User: What surface does this minibinder cover on its target, a four helix bundle protein from Bacteroidota?

Target: MKGSENIIVKLTFDFALEIINYCETLEANKRFVIANQLLKSGTSIGTNVREAQNAESKKDFIHKFKIAAKEIEETIYWLDLCHFSKSYPDCSHLKTQIQPITKIIKI

Starting binder: DNEEEAEEIIEILEELAKEIIKELNLSSKEAKKFDRNFEKLIKKLYKAAEKGELDDDYIFYFSKFLSKSGLSEDAFYKFIMKLQ

Here is the predicted structure of the unmutated complex.
Amino acid sequence: MKGSENIIVKLTFDFALEIINYCETLEANKRFVIANQLLKSGTSIGTNVREAQNAESKKDFIHKFKIAAKEIEETIYWLDLCHFSKSYPDCSHLKTQIQPITKIIKI
Amino acid sequence: DNEEEAEEIIEILEELAKEIIKELNLSSKEAKKFDRNFEKLIKKLYKAAEKGELDDDYIFYFSKFLSKSGLSEDAFYKFIMKLQ
């Protein structure tokens, strides 16, 4: 696990894996549009956090984390839509899993 | 203003650090390492606040603190979940 030395990299990577699993369930249930949006925003959190580890300046590092923060807000919105929509698969584990990520990035 | 915001964040972090040291049952060596790194974080946050840069700089210094804290994954999760 190349990201395990940095806990936020690990948390966002693990979250991305669970997002992928949930989006596959959405696709199995023909929820293609929501699955596509959620996949993009949910995995983008981790890509921006990982890119920050290779930032060439403090300003660049902070910028990548600000992008990740915006992706968190979008991801929470999609998860809320899934949660309150009738007949959508349960996403409560994702809503729990994003909490520590949110607290680190948006304190 | 930035100084008031910094004091609020730091008070939250200080109270949290007390609870985490107690709750995690850290060894004396682990607790000293955590305290040393936590004091470094607080100093950086105060300096950022004096420059009006706390909102931007917070994540940079907090990320550094987390990577150097020496906490196990379980201990770290508990620490983060205690944040307001």
């Amino acid at each position: 696990m190349k990201g395990s030395e940095n806990i936020i990299v690990k948390l966002t990577f693990d979250f991305a894996l669970e997002i992928i699993n949930y989006c596959e369930t959405l696709e199995a249930n023909k929820r293609f549009v929501i699955a596509n949006q959620l996949l993009k925003s949910g995995t983008s959190i981790g890509t921006n956090v990982r890119e920050a580890q290779n930032a060439e300046s403090k300003k660049d590092f902070i910028h990548k984390f600000k992008i990740a923060a915006k992706e968190i807000e979008e991801t929470i919105y999609w998860l809320d839509l899934c949660h309150f929509s009738k007949s959508y698969p349960d996403c409560s584990h994702l809503k729990t899993q994003i909490q520590p990520i949110t607290k680190i990035i948006k304190i | 203003d930035n100084e008031e915001e910094a004091e609020e964040i730091i008070e939250i972090l200080e109270e949290l650090a007390k609870e985490i040291i107690k709750e995690l049952n850290l060894s004396s060596k682990e607790a000293k390492k955590f305290d040393r790194n936590f004091e470094k974080l607080i100093k950086k946050l105060y300096k950022a606040a004096e420059k009006g840069e706390l909102d931007d700089d917070y994540i940079f210094y907090f990320s550094k603190f987390l990577s150097k804290s020496g906490l196990s994954e379980d201990a770290f999760y508990k620490f983060i979940m205690k944040l307001q």

Expert: It covers a hydrophobic patch edged with lysines. Binder helix 3 lies across target Phe61, Ile62, Phe65 and Ile104, while helix 4 reaches target Ile7 and Pro100. Binder Asp56 and Asp57 form salt bridges with target Lys66 and Lys58, respectively. All structures and outcomes here are computed, with nothing measured.

User: Each round is compared with the baseline, the best design so far. What does S63V do?

Expert: It is predicted to boost binding and is carried forward. This helix 3 serine touches only target Phe61, whereas valine also reaches Ile8 and Phe65, and binder Ile59 gains target Ile105. A nonpolar side chain probably suits these greasy surroundings better than a hydroxyl.

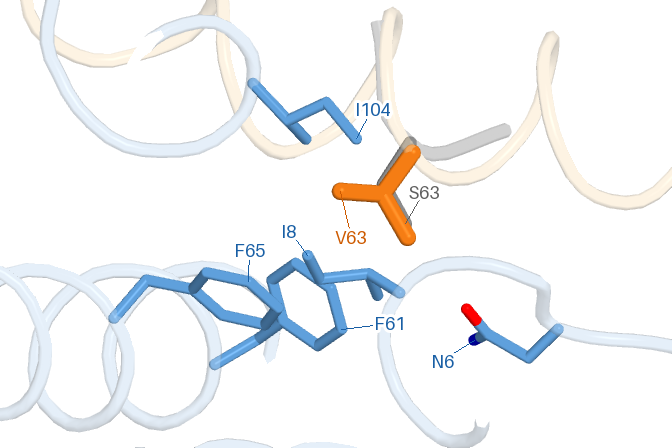
S63V, with the old side chain gray, the new one orange, and target Asn6, Ile8, Phe61, Phe65 and Ile104 blue. These views use one predicted model apiece and draw its polar contacts as dashes; the text goes by what most predictions agree on, which may be fewer bonds.

User: What about Q84N?

Expert: The ranking is essentially unchanged, so the baseline stays. Neither amide, at the binder's C-terminus, keeps a lasting contact with the target.

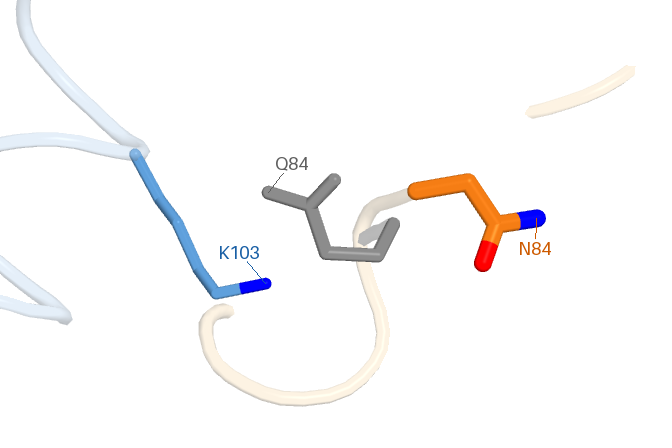
Q84N with target Lys103.

User: And Y58L together with S67N, both in helix 3?

Expert: The modelled interface improves greatly, making this the baseline. Leucine rests against target Ile107, as tyrosine does. Asparagine keeps serine's contact with target Asn6 and adds a hydrogen bond to the backbone of Ile7. Binder Ile59 gains target Ile62 and Ile107, while binder Glu73 loses its packing against target Lys10. The hydrogen bond may help, but this round cannot divide the credit.

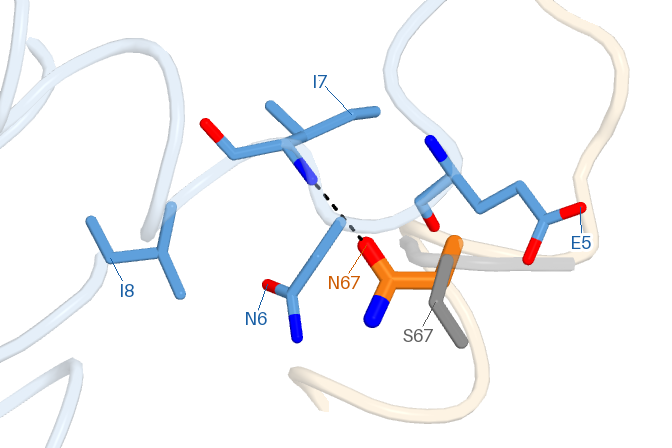
S67N with target Glu5, Asn6, Ile7 and Ile8.

User: How does I80V fare in helix 4?

Expert: It ranks about level and is not kept. Isoleucine touches target Pro100, Lys103 and Ile104. Valine gives up Lys103, and binder Ile59 loses Ile104, but the smaller branched side chain apparently still fills the site adequately.

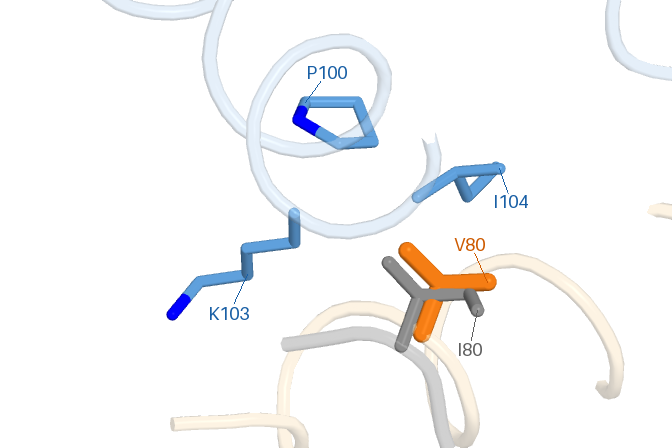
I80V with target Pro100, Lys103 and Ile104.

User: And I80W?

Expert: This is a far poorer predicted binder. Tryptophan retains target Pro100 and Lys103 but misses Ile104, which isoleucine and valine both reach. Binder Met81 loses target Gln99 and Lys103, and binder Leu83 also loses Lys103. The bulky ring may displace helix 4, and new contacts with target Lys10 and Leu11 do not compensate.

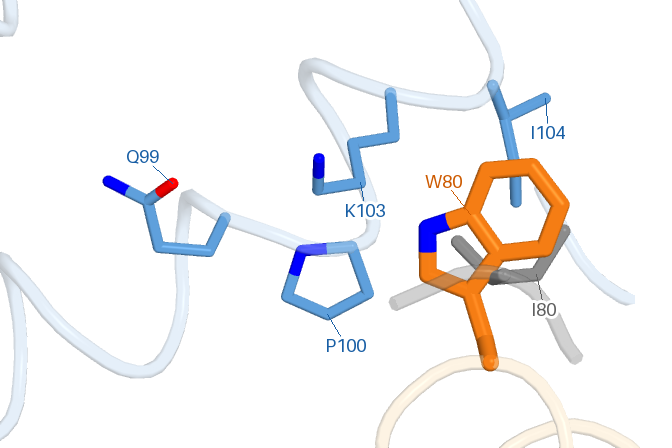
I80W with target Gln99, Pro100, Lys103 and Ile104.

User: What happens with D56E in helix 3?

Expert: Predicted binding holds steady, and Asp56 stays. The salt bridge to target Lys66 gives way to packing against Ile62, while binder Ile59 loses target Ile104. That particular bridge seems replaceable.

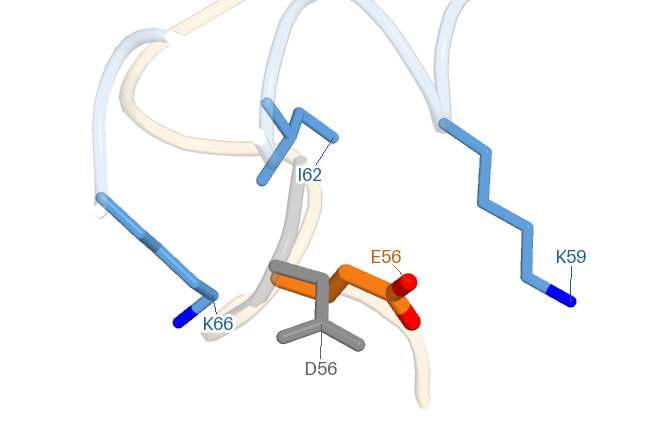
D56E with target Lys59, Ile62 and Lys66.

User: What does Y61G do?

Expert: It is predicted to diminish binding sharply. Binder Tyr61 only grazes target Lys58, yet the glycine variant cannot be placed reliably on the target. So slight a contact does not explain this; glycine may destabilize helix 3 or remove packing within the binder.

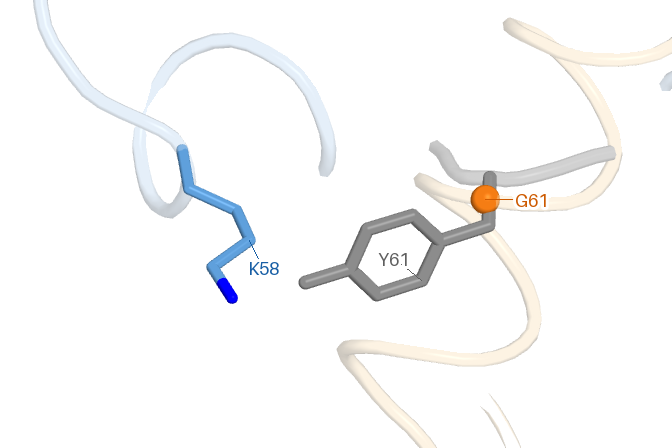
Y61G with target Lys58.

User: How about L83Y, in the binder's tail?

Expert: It ranks lower. Leucine lies against target Lys103, and tyrosine keeps that contact while adding Ile107. The contacts leave the decline unexplained, but show that touching more of the target need not help.

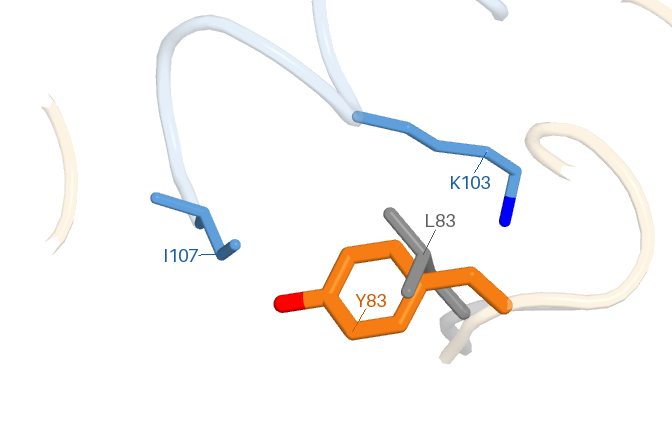
L83Y with target Lys103 and Ile107.

User: What comes of pairing L66Y with N67M?

Expert: The modelled interface deteriorates badly. Binder position 66 trades target Ile104 for Asn6, while methionine merely brushes Asn6 and lacks asparagine's bond to the Ile7 backbone. Further along helix 3, Ile59 loses target Ile62 and Ile105, and Val63 loses target Phe65. Despite gains elsewhere, the helix seems less well seated, and either mutation could be responsible.

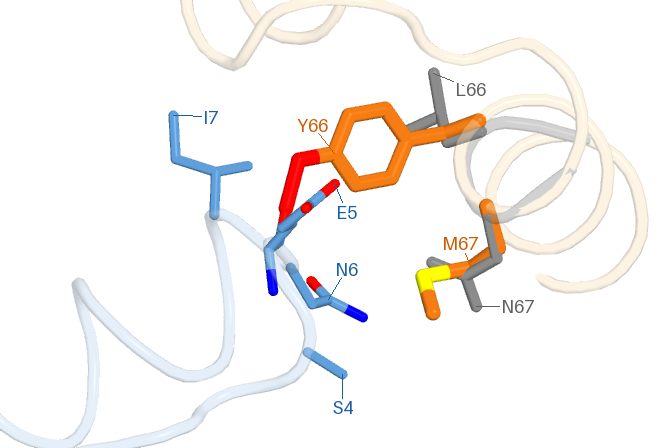
L66Y and N67M, with the old binder laid onto the new pose, beside target Ser4, Glu5, Asn6 and Ile7.

User: What about L58I?

Expert: It ranks much the same, so leucine remains. Both isomers meet target Ile107, suggesting that either shape serves. A hydrogen bond appears between binder Tyr61 and target Lys58, without evident benefit.

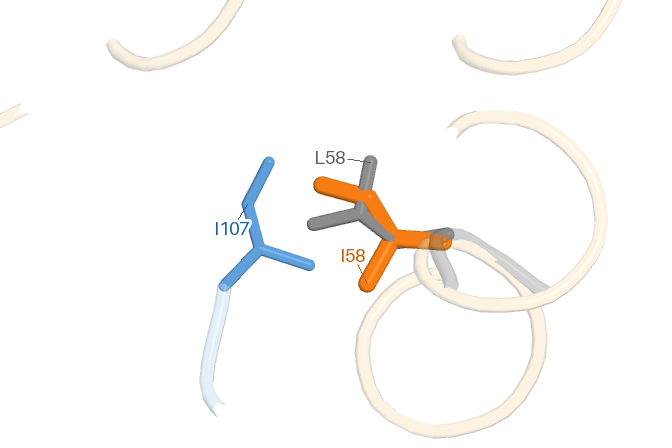
L58I with target Ile107.

User: And L58D?

Expert: That ranks far worse. Where leucine sits against target Ile107, aspartate yields no dependable bound arrangement. Tyrosine, leucine and isoleucine all offer nonpolar surface here, which a short, charged side chain probably cannot replace.

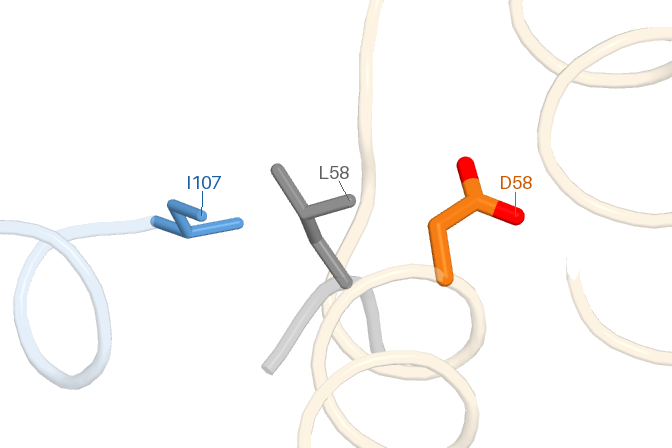
L58D with target Ile107.

User: How do N67K and F76V fare together?

Expert: They make a much poorer predicted binder, whose position on the target is uncertain. In the baseline, Asn67 bonds to the backbone of target Ile7, and Phe76 on helix 4 contacts target Ile7, Leu11 and Ile104. Altering both may unsettle the region around Ile7, but their effects cannot be separated.

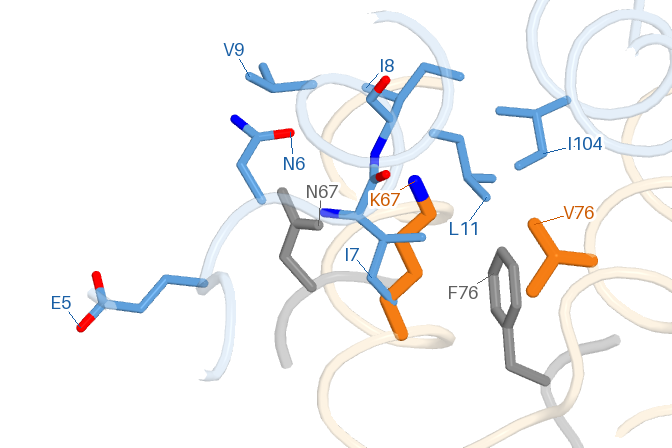
N67K and F76V, laid onto the earlier design's pose, with target Glu5 through Val9, Leu11 and Ile104.

User: What does N67S do alone?

Expert: The return to serine is predicted to diminish binding. Serine only skims target Glu5 and Asn6, the bond to the Ile7 backbone disappears, and binder Ile59 loses target Ile104. Since binder Leu58 is still present, this isolates a benefit of Asn67, whose longer amide plausibly reaches the backbone more easily.

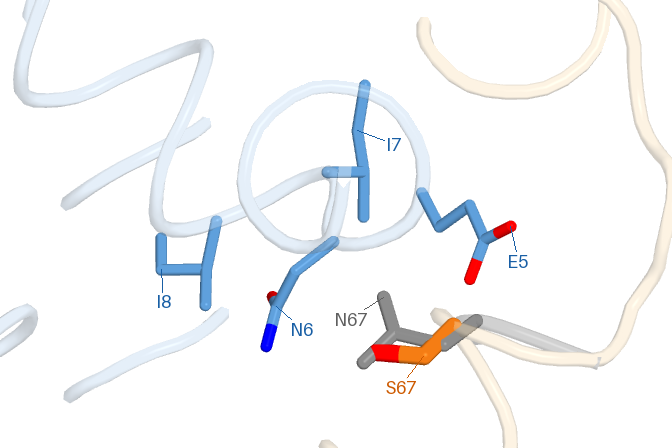
N67S with target Glu5, Asn6, Ile7 and Ile8.

User: And F76E?

Expert: It ranks higher and joins the baseline. Glutamate keeps target Ile7 but gives up phenylalanine's contacts with Leu11 and Ile104. Binder Leu66 gains target Ile7, while binder Ile80 loses target Lys103. These shifts do not clearly explain the gain. Removing the ring may let Leu66 settle closer; no salt bridge to the glutamate appears.

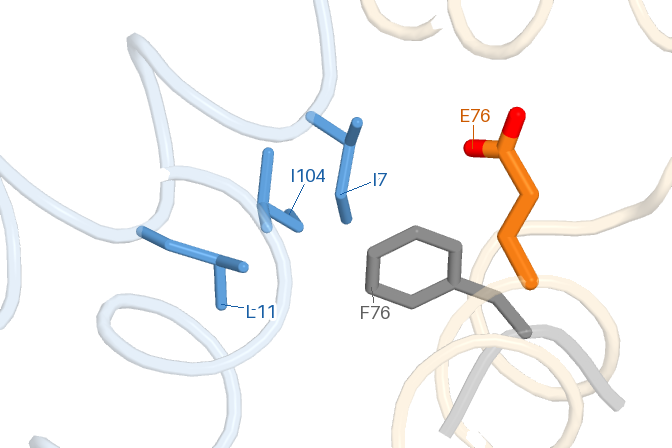
F76E with target Ile7, Leu11 and Ile104.

User: What about its neighbour, with Y77K?

Expert: The modelled interface is about as good as before, and Tyr77 stays. Tyrosine touches target Pro100, whereas lysine meets Leu11, and binder Glu73 picks up target Ile7. The exchange appears roughly even.

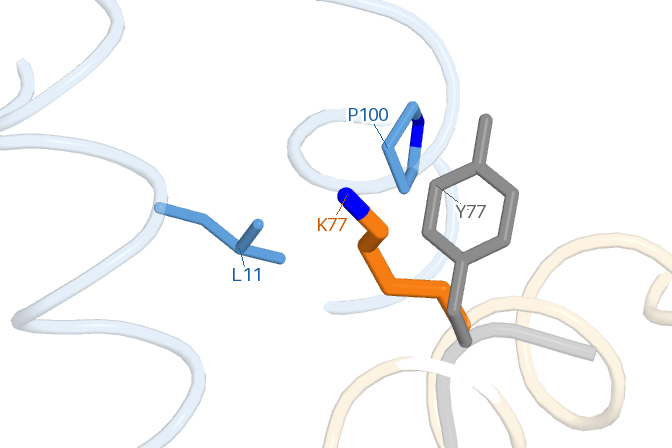
Y77K with target Leu11 and Pro100.

User: How does K32R fare?

Expert: The ranking hardly moves, leaving the baseline in place. This position lies on binder helix 2, where neither lysine nor arginine consistently reaches the target.

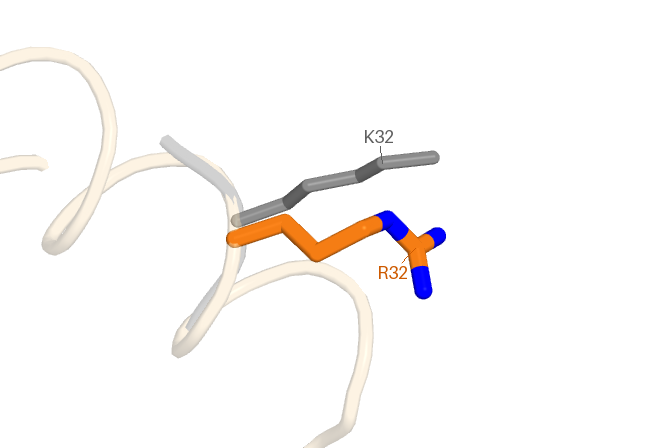
K32R, with no target residue close enough to be drawn.

User: Which design is best overall?

Expert: The one carrying Y58L, S63V, S67N and F76E. It ranks far better than the start, and its interface is predicted with confidence.

Its sequence is: DNEEEAEEIIEILEELAKEIIKELNLSSKEAKKFDRNFEKLIKKLYKAAEKGELDDDLIFYFVKFLNKSGLSEDAEYKFIMKLQ

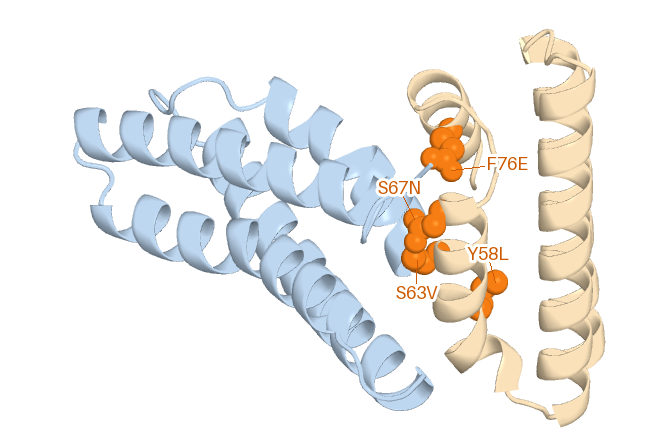
The whole final complex, with the target pale blue, the binder pale orange and side chains that differ from the start as orange spheres.

User: What does this target want from a binder?

Expert: The predictions favor a nonpolar face on binder helix 3. Ile59, Phe60, Val63 and Leu66 cover the patch around target Phe61, Phe65 and Ile104, although Ile59 and Phe60 are never varied. Binder position 58 suits leucine or isoleucine against target Ile107, and binder position 80 suits isoleucine or valine against target Pro100 and Ile104.

Around that core, they favor polar binder residues: asparagine at 67, glutamate over phenylalanine at 76, and acidic side chains at 56 and the untested 57, near the target's lysines. Asn67's backbone hydrogen bond is not evident in the final model, so it may not be that residue's whole contribution.

On the binder, the predictions argue against aspartate at 58, glycine at 61, serine at 63 or 67, tryptophan at 80 and tyrosine at 83, as well as the pairs L66Y with N67M and N67K with F76V.